# Mutating an antibody Fv against a Burkholderiaceae helix-turn-helix protein

The target is a helix-turn-helix domain-containing protein from Burkholderiaceae.

Target sequence: MKKKNAQPTKGQSSAKRQRDFTGTDNPRHLRAVAALQLRPMPREELDSIAVCSNGPDLIATLCAKGLNVLCPKVPYIDPDGTEVLRGVYHLSNADCRKIVRWLRNRAEGGAC

Starting Fv, numbered sequentially along each chain: VH: QITLKESGPTLVKPTQTLTLTCTFSGFSDSDFFQIDSWIRQPPGKALEWLASILVDGVETYNPSLKSRLTVTKDTSKNQVVLTMTNMDPVDTATYYCARALLFVFQYWGQGTLVTVSS VL: DIQMTQSPSSLSTSVGDRVTITCRASQDRNNLFAWYQQKPGKAPKLLIYDDDIFQSGVASRFSGSGSGTDFTFTISSLQPEDVATYFCQQYFFGMWTFGQGTKLEIK

Backbone model:
């Protein structure tokens, strides 16, 4: 059953507008996005794949470029037996659409 | 021109391990978004995704078959290799390699029929 | 478990007719889907993905649409070369799921 009525933001701009992904040539960004399209990943795994010690900066940069990378918190028991929350990054299907459009535009002549 | 070709045995016995190789030509391996995948189709039945691998070696598997599957990539040979253990007659299918851009399979090999029988 | 139910399972109609094939996902997956054509003995061929993105060389008579869990593939005017089996495909966080297929024939 489809929920049509997710509350759009009524303020200045309509929630119906979509922002395009403006793209990147940074290899760390590219590795991160490619990995997330394959599966969700905890921050530690993504940092290792992207060869990056600044994962939150990398994700913030991708979001500034038009992606909305999700990071739900998941309970995790640390080695001391303490329950903590850790982020698991998700590339949403909406973000996958933005990336597909960006890649197609590059292939058709946008990337001269 | 991108081309994909599956190679490996066409007949295996139950309990044996299947190894299939997909050889790619006509493309650059520097594209971070290319996903190389294995997909099978039993005769007259739906396609079933098995495994996928990125250019840098990050892999993922169909959870229902994960314990039997291994996918690896050798970029120096332009090859992706699937290993599937403990084959059974129900695994008889045409096995395809395919290359995806994000969520869609744009390029397919011709497929190879693998028959599992005693 | 995410399942795809494709209907009808087979369809026989005339050249020039409008053909409609439907896929339903068991869960709302935010409309990431694709449609493939497969002729006997051949690999699948990608036709359309994400509603309105066509693979190069795909005829304009093919179209796709959908929202939520329901997705529709349409051939506006059936041609003899369109005889094939058609599959929908859904994607969700690294999981690809295919419909059972619709075998399309001409009377």
């Amino acid at each position: 059953m489809k929920k049509k009525n997710a509350q759009p933001t009524k303020g200045q701009s309509s929630a119906k507008r979509q922002r395009d992904f403006t793209g990147t040539d940074n290899p760390r960004h590219l590795r991160a996005v490619a990995a997330l399209q394959l599966r969700p990943m905890p921050r530690e795994e993504l940092d290792s794949i992207a060869v990056c010690s600044n994962g939150p900066d990398l994700i913030a940069t991708l979001c500034a470029k038009g992606l909305n990378v999700l990071c739900p918190k998941v309970p995790y028991i640390d080695p001391d037996g303490t329950e903590v929350l850790r982020g698991v990054y998700h590339l949403s299907n909406a973000d996958c659409r933005k990336i597909v459009r960006w890649l197609r535009n590059r292939a058709e002549g946008g990337a001269c | 021109q991108i081309t994909l070709k599956e190679s490996g045995p066409t007949l295996v016995k139950p309990t044996q391990t299947l190894t299939l190789t997909c050889t790619f030509s006509g493309f650059s391996d520097s594209d971070f978004f290319q996903i190389d995948s294995w997909i099978r189709q039993p005769p007259g039945k739906a396609l079933e995704w098995l495994a996928s691998i990125l250019v840098d070696g990050v892999e993922t598997y169909n959870p229902s078959l994960k314990s039997r599957l291994t996918v690896t990539k050798d970029t120096s040979k332009n090859q992706v290799v699937l290993t599937m253990t403990n084959m059974d007659p129900v695994d008889t299918a045409t096995y395809y390699c395919a290359r995806a851009l994000l969520f869609v399979f744009q390029y397919w090999g011709q497929g190879t029929l693998v028959t599992v029988s005693s | 478990d995410i399942q795809m139910t494709q209907s009808p399972s087979s369809l026989s109609t005339s050249v020039g007719d409008r053909v409609t094939i439907t896929c339903r996902a068991s869960q709302d997956r935010n409309n990431l889907f694709a449609w493939y054509q497969q002729k006997p003995g051949k690999a699948p061929k990608l036709l359309i993905y994400d509603d309105d993105i066509f693979q190069s060389g795909v005829a304009s008579r093919f179209s796709g649409s959908g929202s939520g869990t329901d997705f529709t593939f349409t051939i506006s005017s059936l041609q003899p070369e369109d005889v094939a089996t058609y599959f929908c495909q859904q994607y969700f966080f690294g999981m690809w799921t295919f419909g059972q297929g619709t075998k399309l024939e001409i009377k």

All structures and changes in binding here are computed, not measured.

## Heavy-chain isoleucine 35 to tryptophan, light-chain tyrosine 91 to asparagine

Heavy-chain Ile35, in CDR-H1, rests against target Gln37 and Leu38, while light-chain Tyr91, in CDR-L3, hydrogen-bonds to that glutamine's backbone. The substitutions sharply reduce predicted affinity. No reliable pose emerges, so crowding by tryptophan and loss of the tyrosine's bond are only possible explanations.

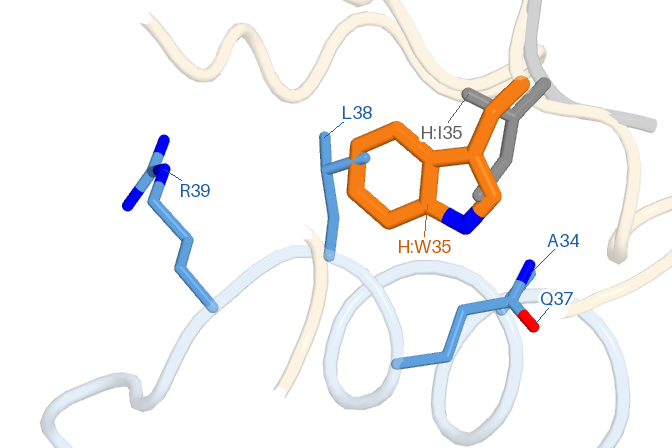
Heavy-chain isoleucine 35 (gray) to tryptophan (orange), overlaid on the earlier pose, with target Gln37 and Leu38 (blue). These views use one predicted model apiece and draw its polar contacts as dashes; the text counts only contacts that most of the models share.

## Heavy-chain threonine 60 to tryptophan, light-chain tyrosine 91 to threonine

This candidate again replaces light-chain Tyr91, along with heavy-chain Thr60, which meets target Leu38 and Arg39 from CDR-H2. Applied to the parent sequence, the pair strongly disfavors modelled binding. The pose moves, and although Thr91 makes a backbone hydrogen bond with target Gln37, Trp60 finds no stable partner. Some heavy-chain packing on target Ala34 and Leu38 disappears, and either mutation could be responsible.

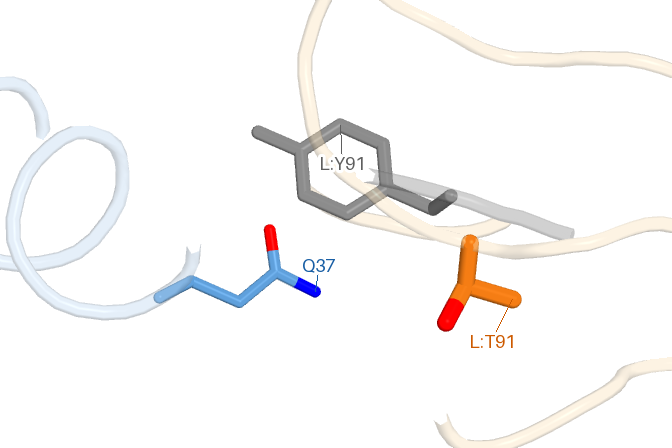
Light-chain tyrosine 91 to threonine beside target Gln37, with the parent overlaid on the new pose.

## Heavy-chain valine 58 to glutamine

Heavy-chain Val58, in CDR-H2, touches target Leu38 and Ile49. In the prediction, glutamine appears neutral, and it is not kept. It retains only Leu38, and two backbone hydrogen bonds vanish elsewhere, perhaps offset by extra packing from light-chain Phe93.

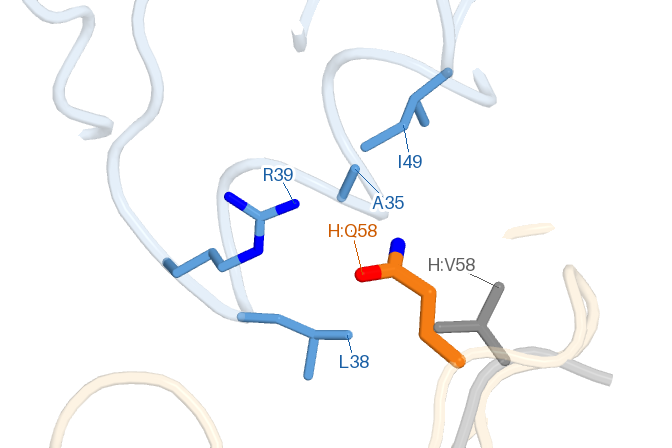
Heavy-chain valine 58 to glutamine near target Leu38 and Ile49, with the parent overlaid on the new pose.

## Heavy-chain phenylalanine 33 to glutamine, light-chain isoleucine 53 to tyrosine

Heavy-chain Phe33 covers a hydrophobic patch of target Leu30, Val33, Ala34, Ile99, Trp102 and Leu103. Light-chain Ile53, in CDR-L2, leans on target Arg104. Our model suggests that the mutations together do not affect recognition. In a shifted pose, Gln33 keeps only Leu103, while Tyr53 holds Arg104 and hydrogen-bonds to target Glu108. Light-chain gains may balance the lost packing.

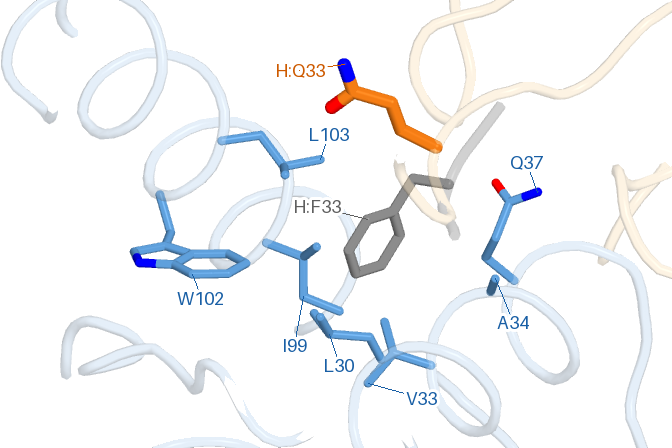
Heavy-chain phenylalanine 33 to glutamine, with target Leu30, Trp102 and Leu103.

## Heavy-chain phenylalanine 33 to methionine and leucine 54 to tryptophan

Heavy-chain Phe33 now changes alongside Leu54, a CDR-H2 residue lying against target Ala34 and Leu38. The substitutions greatly reduce predicted affinity, leaving no dependable pose. Tryptophan may be too bulky to sit against this helix, but its effect cannot be separated from methionine's.

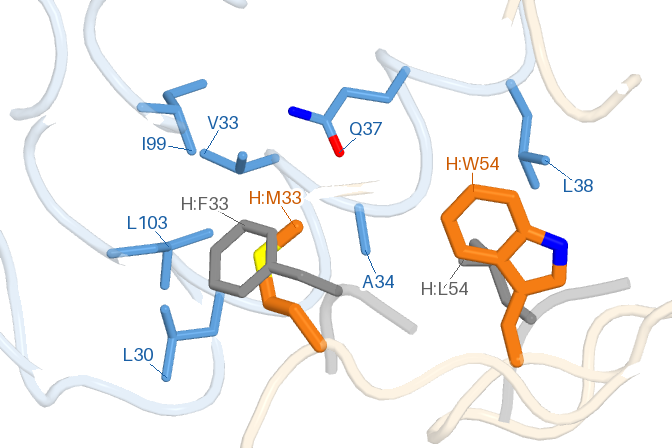
Heavy-chain phenylalanine 33 to methionine and leucine 54 to tryptophan, with target Ala34, Leu38 and Leu103.

## Heavy-chain leucine 102 to serine

Heavy-chain Leu102, in CDR-H3, contacts target Gln37, Ile99, Val100 and Leu103. Applied to the parent sequence, serine favors predicted binding and is carried forward. It still touches Val100 and now hydrogen-bonds to Gln37, whose amide plausibly prefers a small polar neighbor. Elsewhere, heavy-chain Asp31 gains a salt bridge to target Arg106, while heavy-chain Phe33 loses its backbone bond to Gln37.

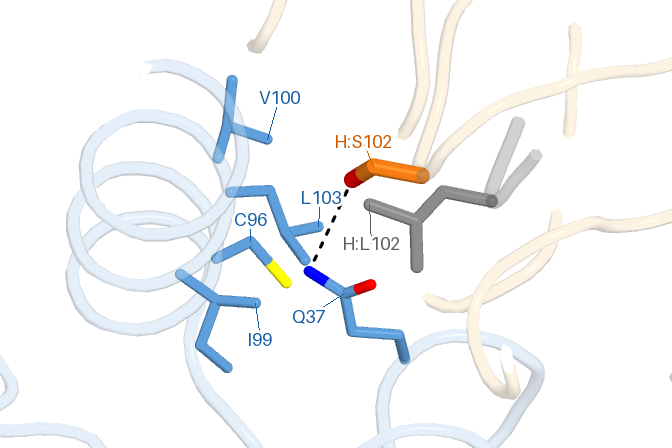
Heavy-chain leucine 102 to serine, with target Gln37 and Val100.

## Heavy-chain serine 52 to lysine

Heavy-chain Ser52, in CDR-H2, only grazes target Leu38. As computed, lysine appears neutral and is left behind. It settles against Leu38 and the light chain adds contacts, but the cost of partly burying a charge may cancel any benefit.

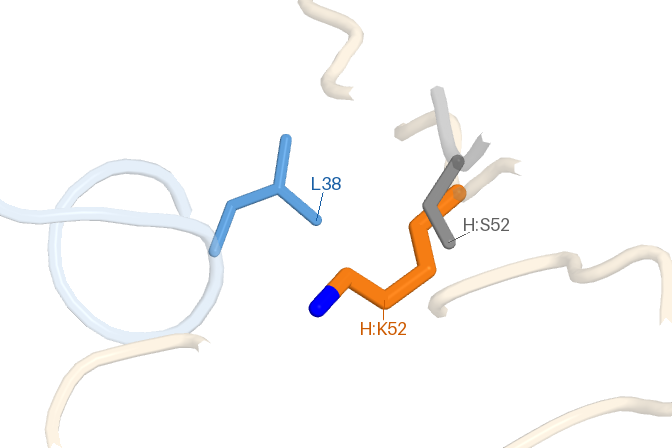
Heavy-chain serine 52 to lysine beside target Leu38.

## Heavy-chain aspartate 56 to glutamate, light-chain aspartate 52 to asparagine

Heavy-chain Asp56 brushes target Arg31 and Ile49, whereas light-chain Asp52 has no consistent partner. Our model suggests that these mutations leave recognition unchanged. The longer Glu56 reaches Arg31 without forming a salt bridge, and Asn52 stays unengaged, so both positions seem peripheral.

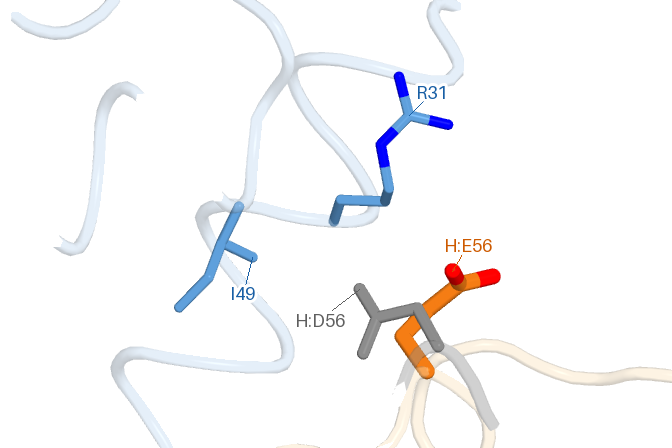
Heavy-chain aspartate 56 to glutamate, with target Arg31 and Ile49.

## Heavy-chain aspartate 56 to lysine

This mutation reverses the charge of heavy-chain Asp56, near target Arg31. The substitution is neutral for predicted affinity. Lys56 makes no lasting contact, and the pose adjusts as CDR-H2 trades some contacts for others. An acid is apparently unnecessary here.

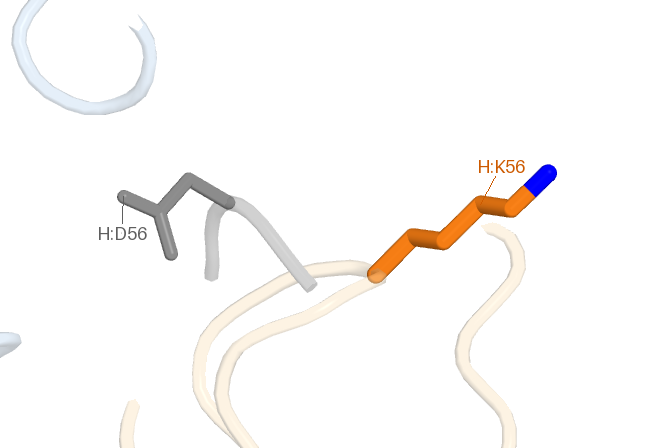
Heavy-chain aspartate 56 to lysine, with the parent overlaid on the new pose and no target residue close enough to draw.

## Heavy-chain tyrosine 107 to phenylalanine, light-chain phenylalanine 93 to leucine

Heavy-chain Tyr107, in CDR-H3, makes no regular contact, while light-chain Phe93 lies on target loop residues Pro40 and Ser92. Applied to the parent sequence, the pair is modelled as binding-neutral. Phe107 remains uninvolved and Leu93 meets target Pro40 and His90, suggesting that an aliphatic side chain can replace the ring.

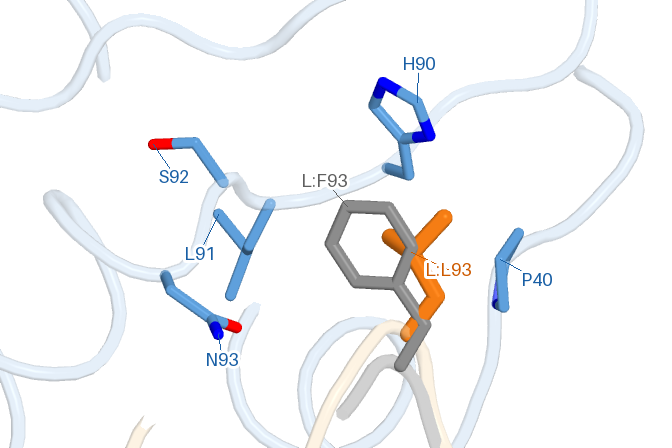
Light-chain phenylalanine 93 to leucine, with target Pro40, His90 and Ser92.

## Heavy-chain phenylalanine 32 to arginine, light-chain glutamine 55 to valine

Heavy-chain Phe32, in CDR-H1, touches target Pro27, Leu30 and Arg31; light-chain Gln55 lacks a stable contact. In the prediction, the combination appears neutral. Val55 stays unengaged, and Arg32 keeps Leu30 and Arg31 despite the adjacent like charges. A new salt bridge from light-chain Asp52 to target Arg101 may compensate.

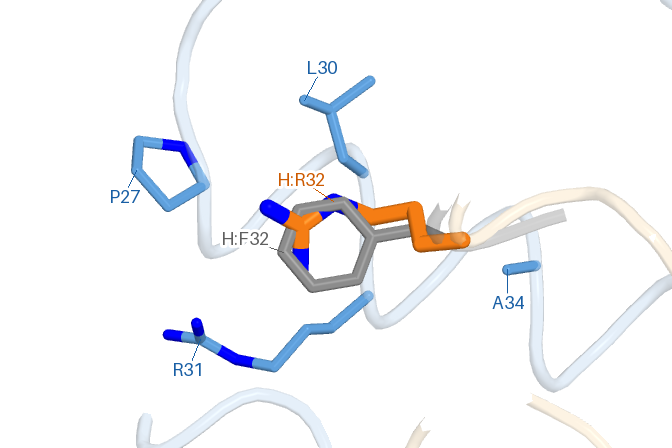
Heavy-chain phenylalanine 32 to arginine, with target Pro27, Leu30 and Arg31.

## Light-chain aspartate 51 to glutamine

Light-chain Asp51, in CDR-L2, has no persistent target contact. Our model suggests that glutamine does not affect recognition. It finds no partner either, so this charge looks dispensable.

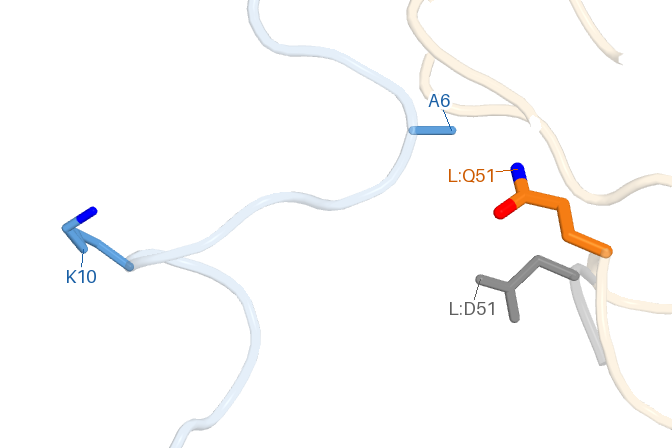
Light-chain aspartate 51 to glutamine, with target Ala6 and Lys10.

## Light-chain aspartate 50 to serine and aspartate 51 to serine

Unlike its neighbor Asp51, light-chain Asp50 forms a salt bridge with target Arg97. Replacing both reduces predicted affinity. Ser50 scarcely reaches the arginine, which also loses its hydrogen bonds with light-chain Asn30 and Asn31. Since position 51 tolerates losing its charge, the broken bridge is the likelier cause.

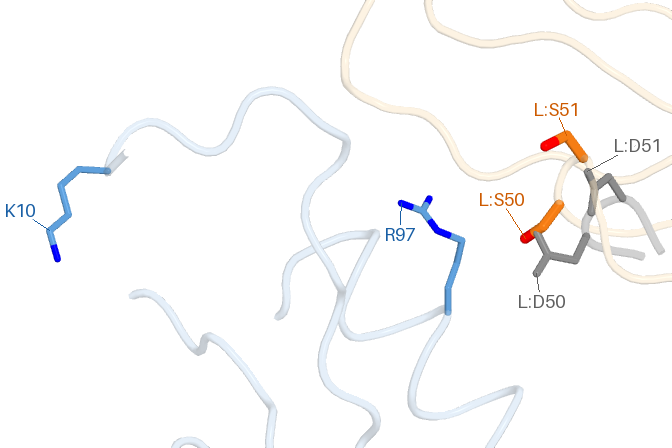
Light-chain aspartates 50 and 51 to serine, with target Lys10 and Arg97.

## Light-chain aspartate 51 to alanine and glycine 94 to tyrosine

The unengaged light-chain Asp51 changes here with Gly94, which skims target Leu38 from CDR-L3. Applied to the parent sequence, the pair strongly disfavors computed binding. There is no trustworthy pose to inspect, but tyrosine may crowd the interface or distort a loop that needs glycine.

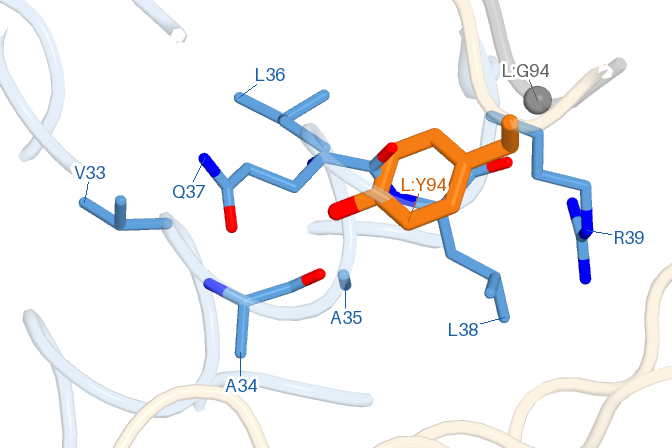
Light-chain glycine 94 to tyrosine, overlaid on the earlier pose, with target Gln37, Leu38 and Arg39.

## Heavy-chain phenylalanine 32 to isoleucine and threonine 60 to serine

Heavy-chain Phe32 sits against target Pro27, Leu30 and Arg31, and heavy-chain Thr60 against target Leu38 and Arg39. The mutations appear to boost predicted binding, and both enter the parent sequence. Ser60 preserves threonine's contacts, Ile32 only grazes the target, and light-chain Leu32 picks up target Cys96. These contacts do not clearly explain the gain, and neither mutation can be credited alone.

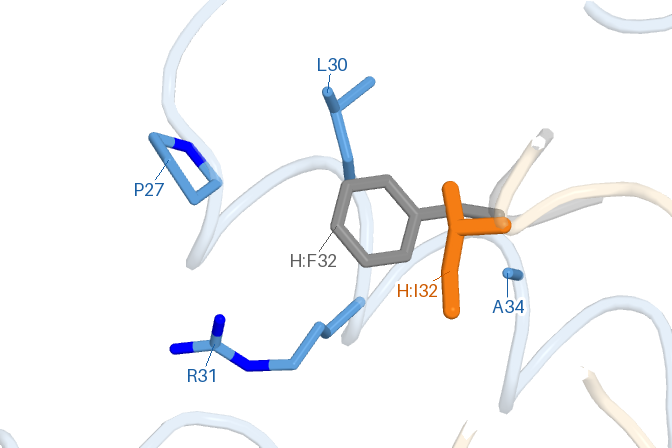
Heavy-chain phenylalanine 32 to isoleucine, with target Pro27, Leu30 and Arg31.

## Heavy-chain phenylalanine 33 to isoleucine

Heavy-chain Phe33 now spans target Leu30, Val33, Ala34, Trp102 and Leu103. Our model suggests that isoleucine makes no difference to recognition, so phenylalanine stays. Isoleucine retains Val33, Ala34 and Leu103, and with small gains elsewhere, partial coverage seems sufficient.

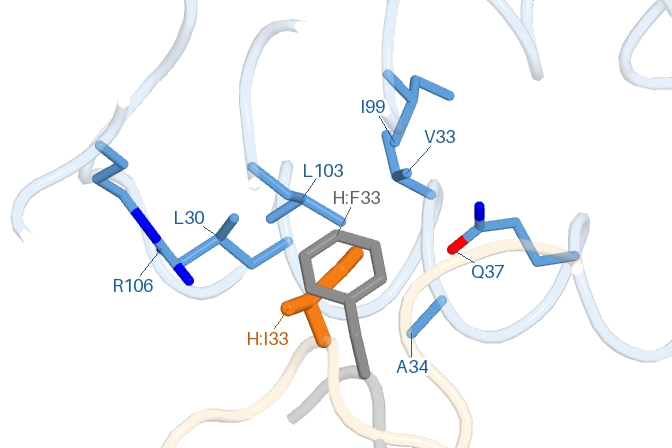
Heavy-chain phenylalanine 33 to isoleucine, with target Val33, Ala34 and Leu103.

## Light-chain isoleucine 53 to threonine

Light-chain Ile53 rests on target Arg101 and Arg104. The threonine substitution is neutral for predicted affinity and is not adopted. It gives up Arg101 but adds a hydrogen bond to Arg104, probably an even exchange.

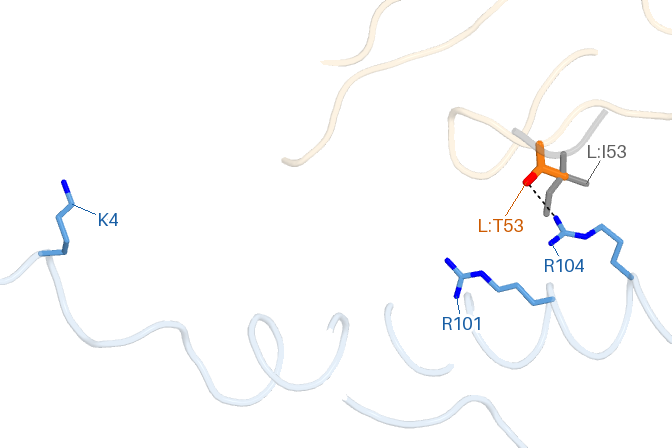
Light-chain isoleucine 53 to threonine, with target Arg101 and Arg104.

## What this target wants from a binder

The best predicted design carries three heavy-chain mutations: phenylalanine 32 to isoleucine, threonine 60 to serine and leucine 102 to serine. Its interface is modelled with moderate confidence.

Final sequence: VH: QITLKESGPTLVKPTQTLTLTCTFSGFSDSDIFQIDSWIRQPPGKALEWLASILVDGVESYNPSLKSRLTVTKDTSKNQVVLTMTNMDPVDTATYYCARALSFVFQYWGQGTLVTVSS VL: DIQMTQSPSSLSTSVGDRVTITCRASQDRNNLFAWYQQKPGKAPKLLIYDDDIFQSGVASRFSGSGSGTDFTFTISSLQPEDVATYFCQQYFFGMWTFGQGTKLEIK

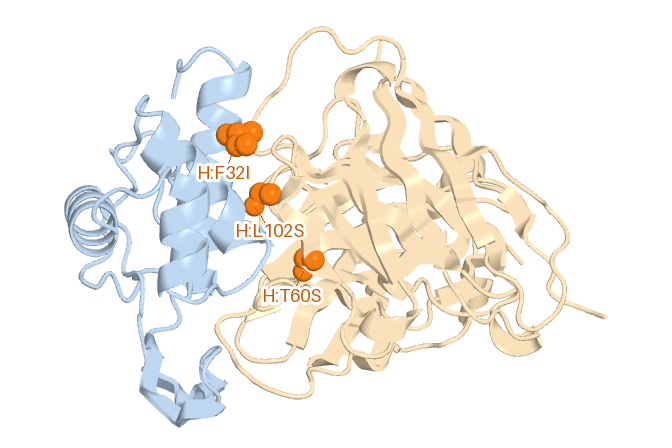
The final complex, with the target pale blue, the binder pale orange and the mutated side chains as orange spheres.

The predictions favor moderately sized hydrophobic residues at heavy-chain 35 and 54, around target Leu38, and a small hydrogen-bonding residue at heavy-chain 102, facing target Gln37. They also favor isoleucine and serine together at heavy-chain 32 and 60. Heavy-chain 33 covers the hydrophobic patch between the target's helices but need not be aromatic.

On the light chain, the predictions favor keeping an acid at position 50 for target Arg97, and probably Tyr91 for the backbone of target Gln37. Charge matters little at heavy-chain 56 or light-chain 51, and extra contacts alone do not ensure a gain.

The main thing to avoid seems to be bulk around target Leu38. Every candidate introducing a large aromatic there, at heavy-chain 35, 54 or 60 or light-chain 94, is predicted to bind far worse, although each also carries a second mutation.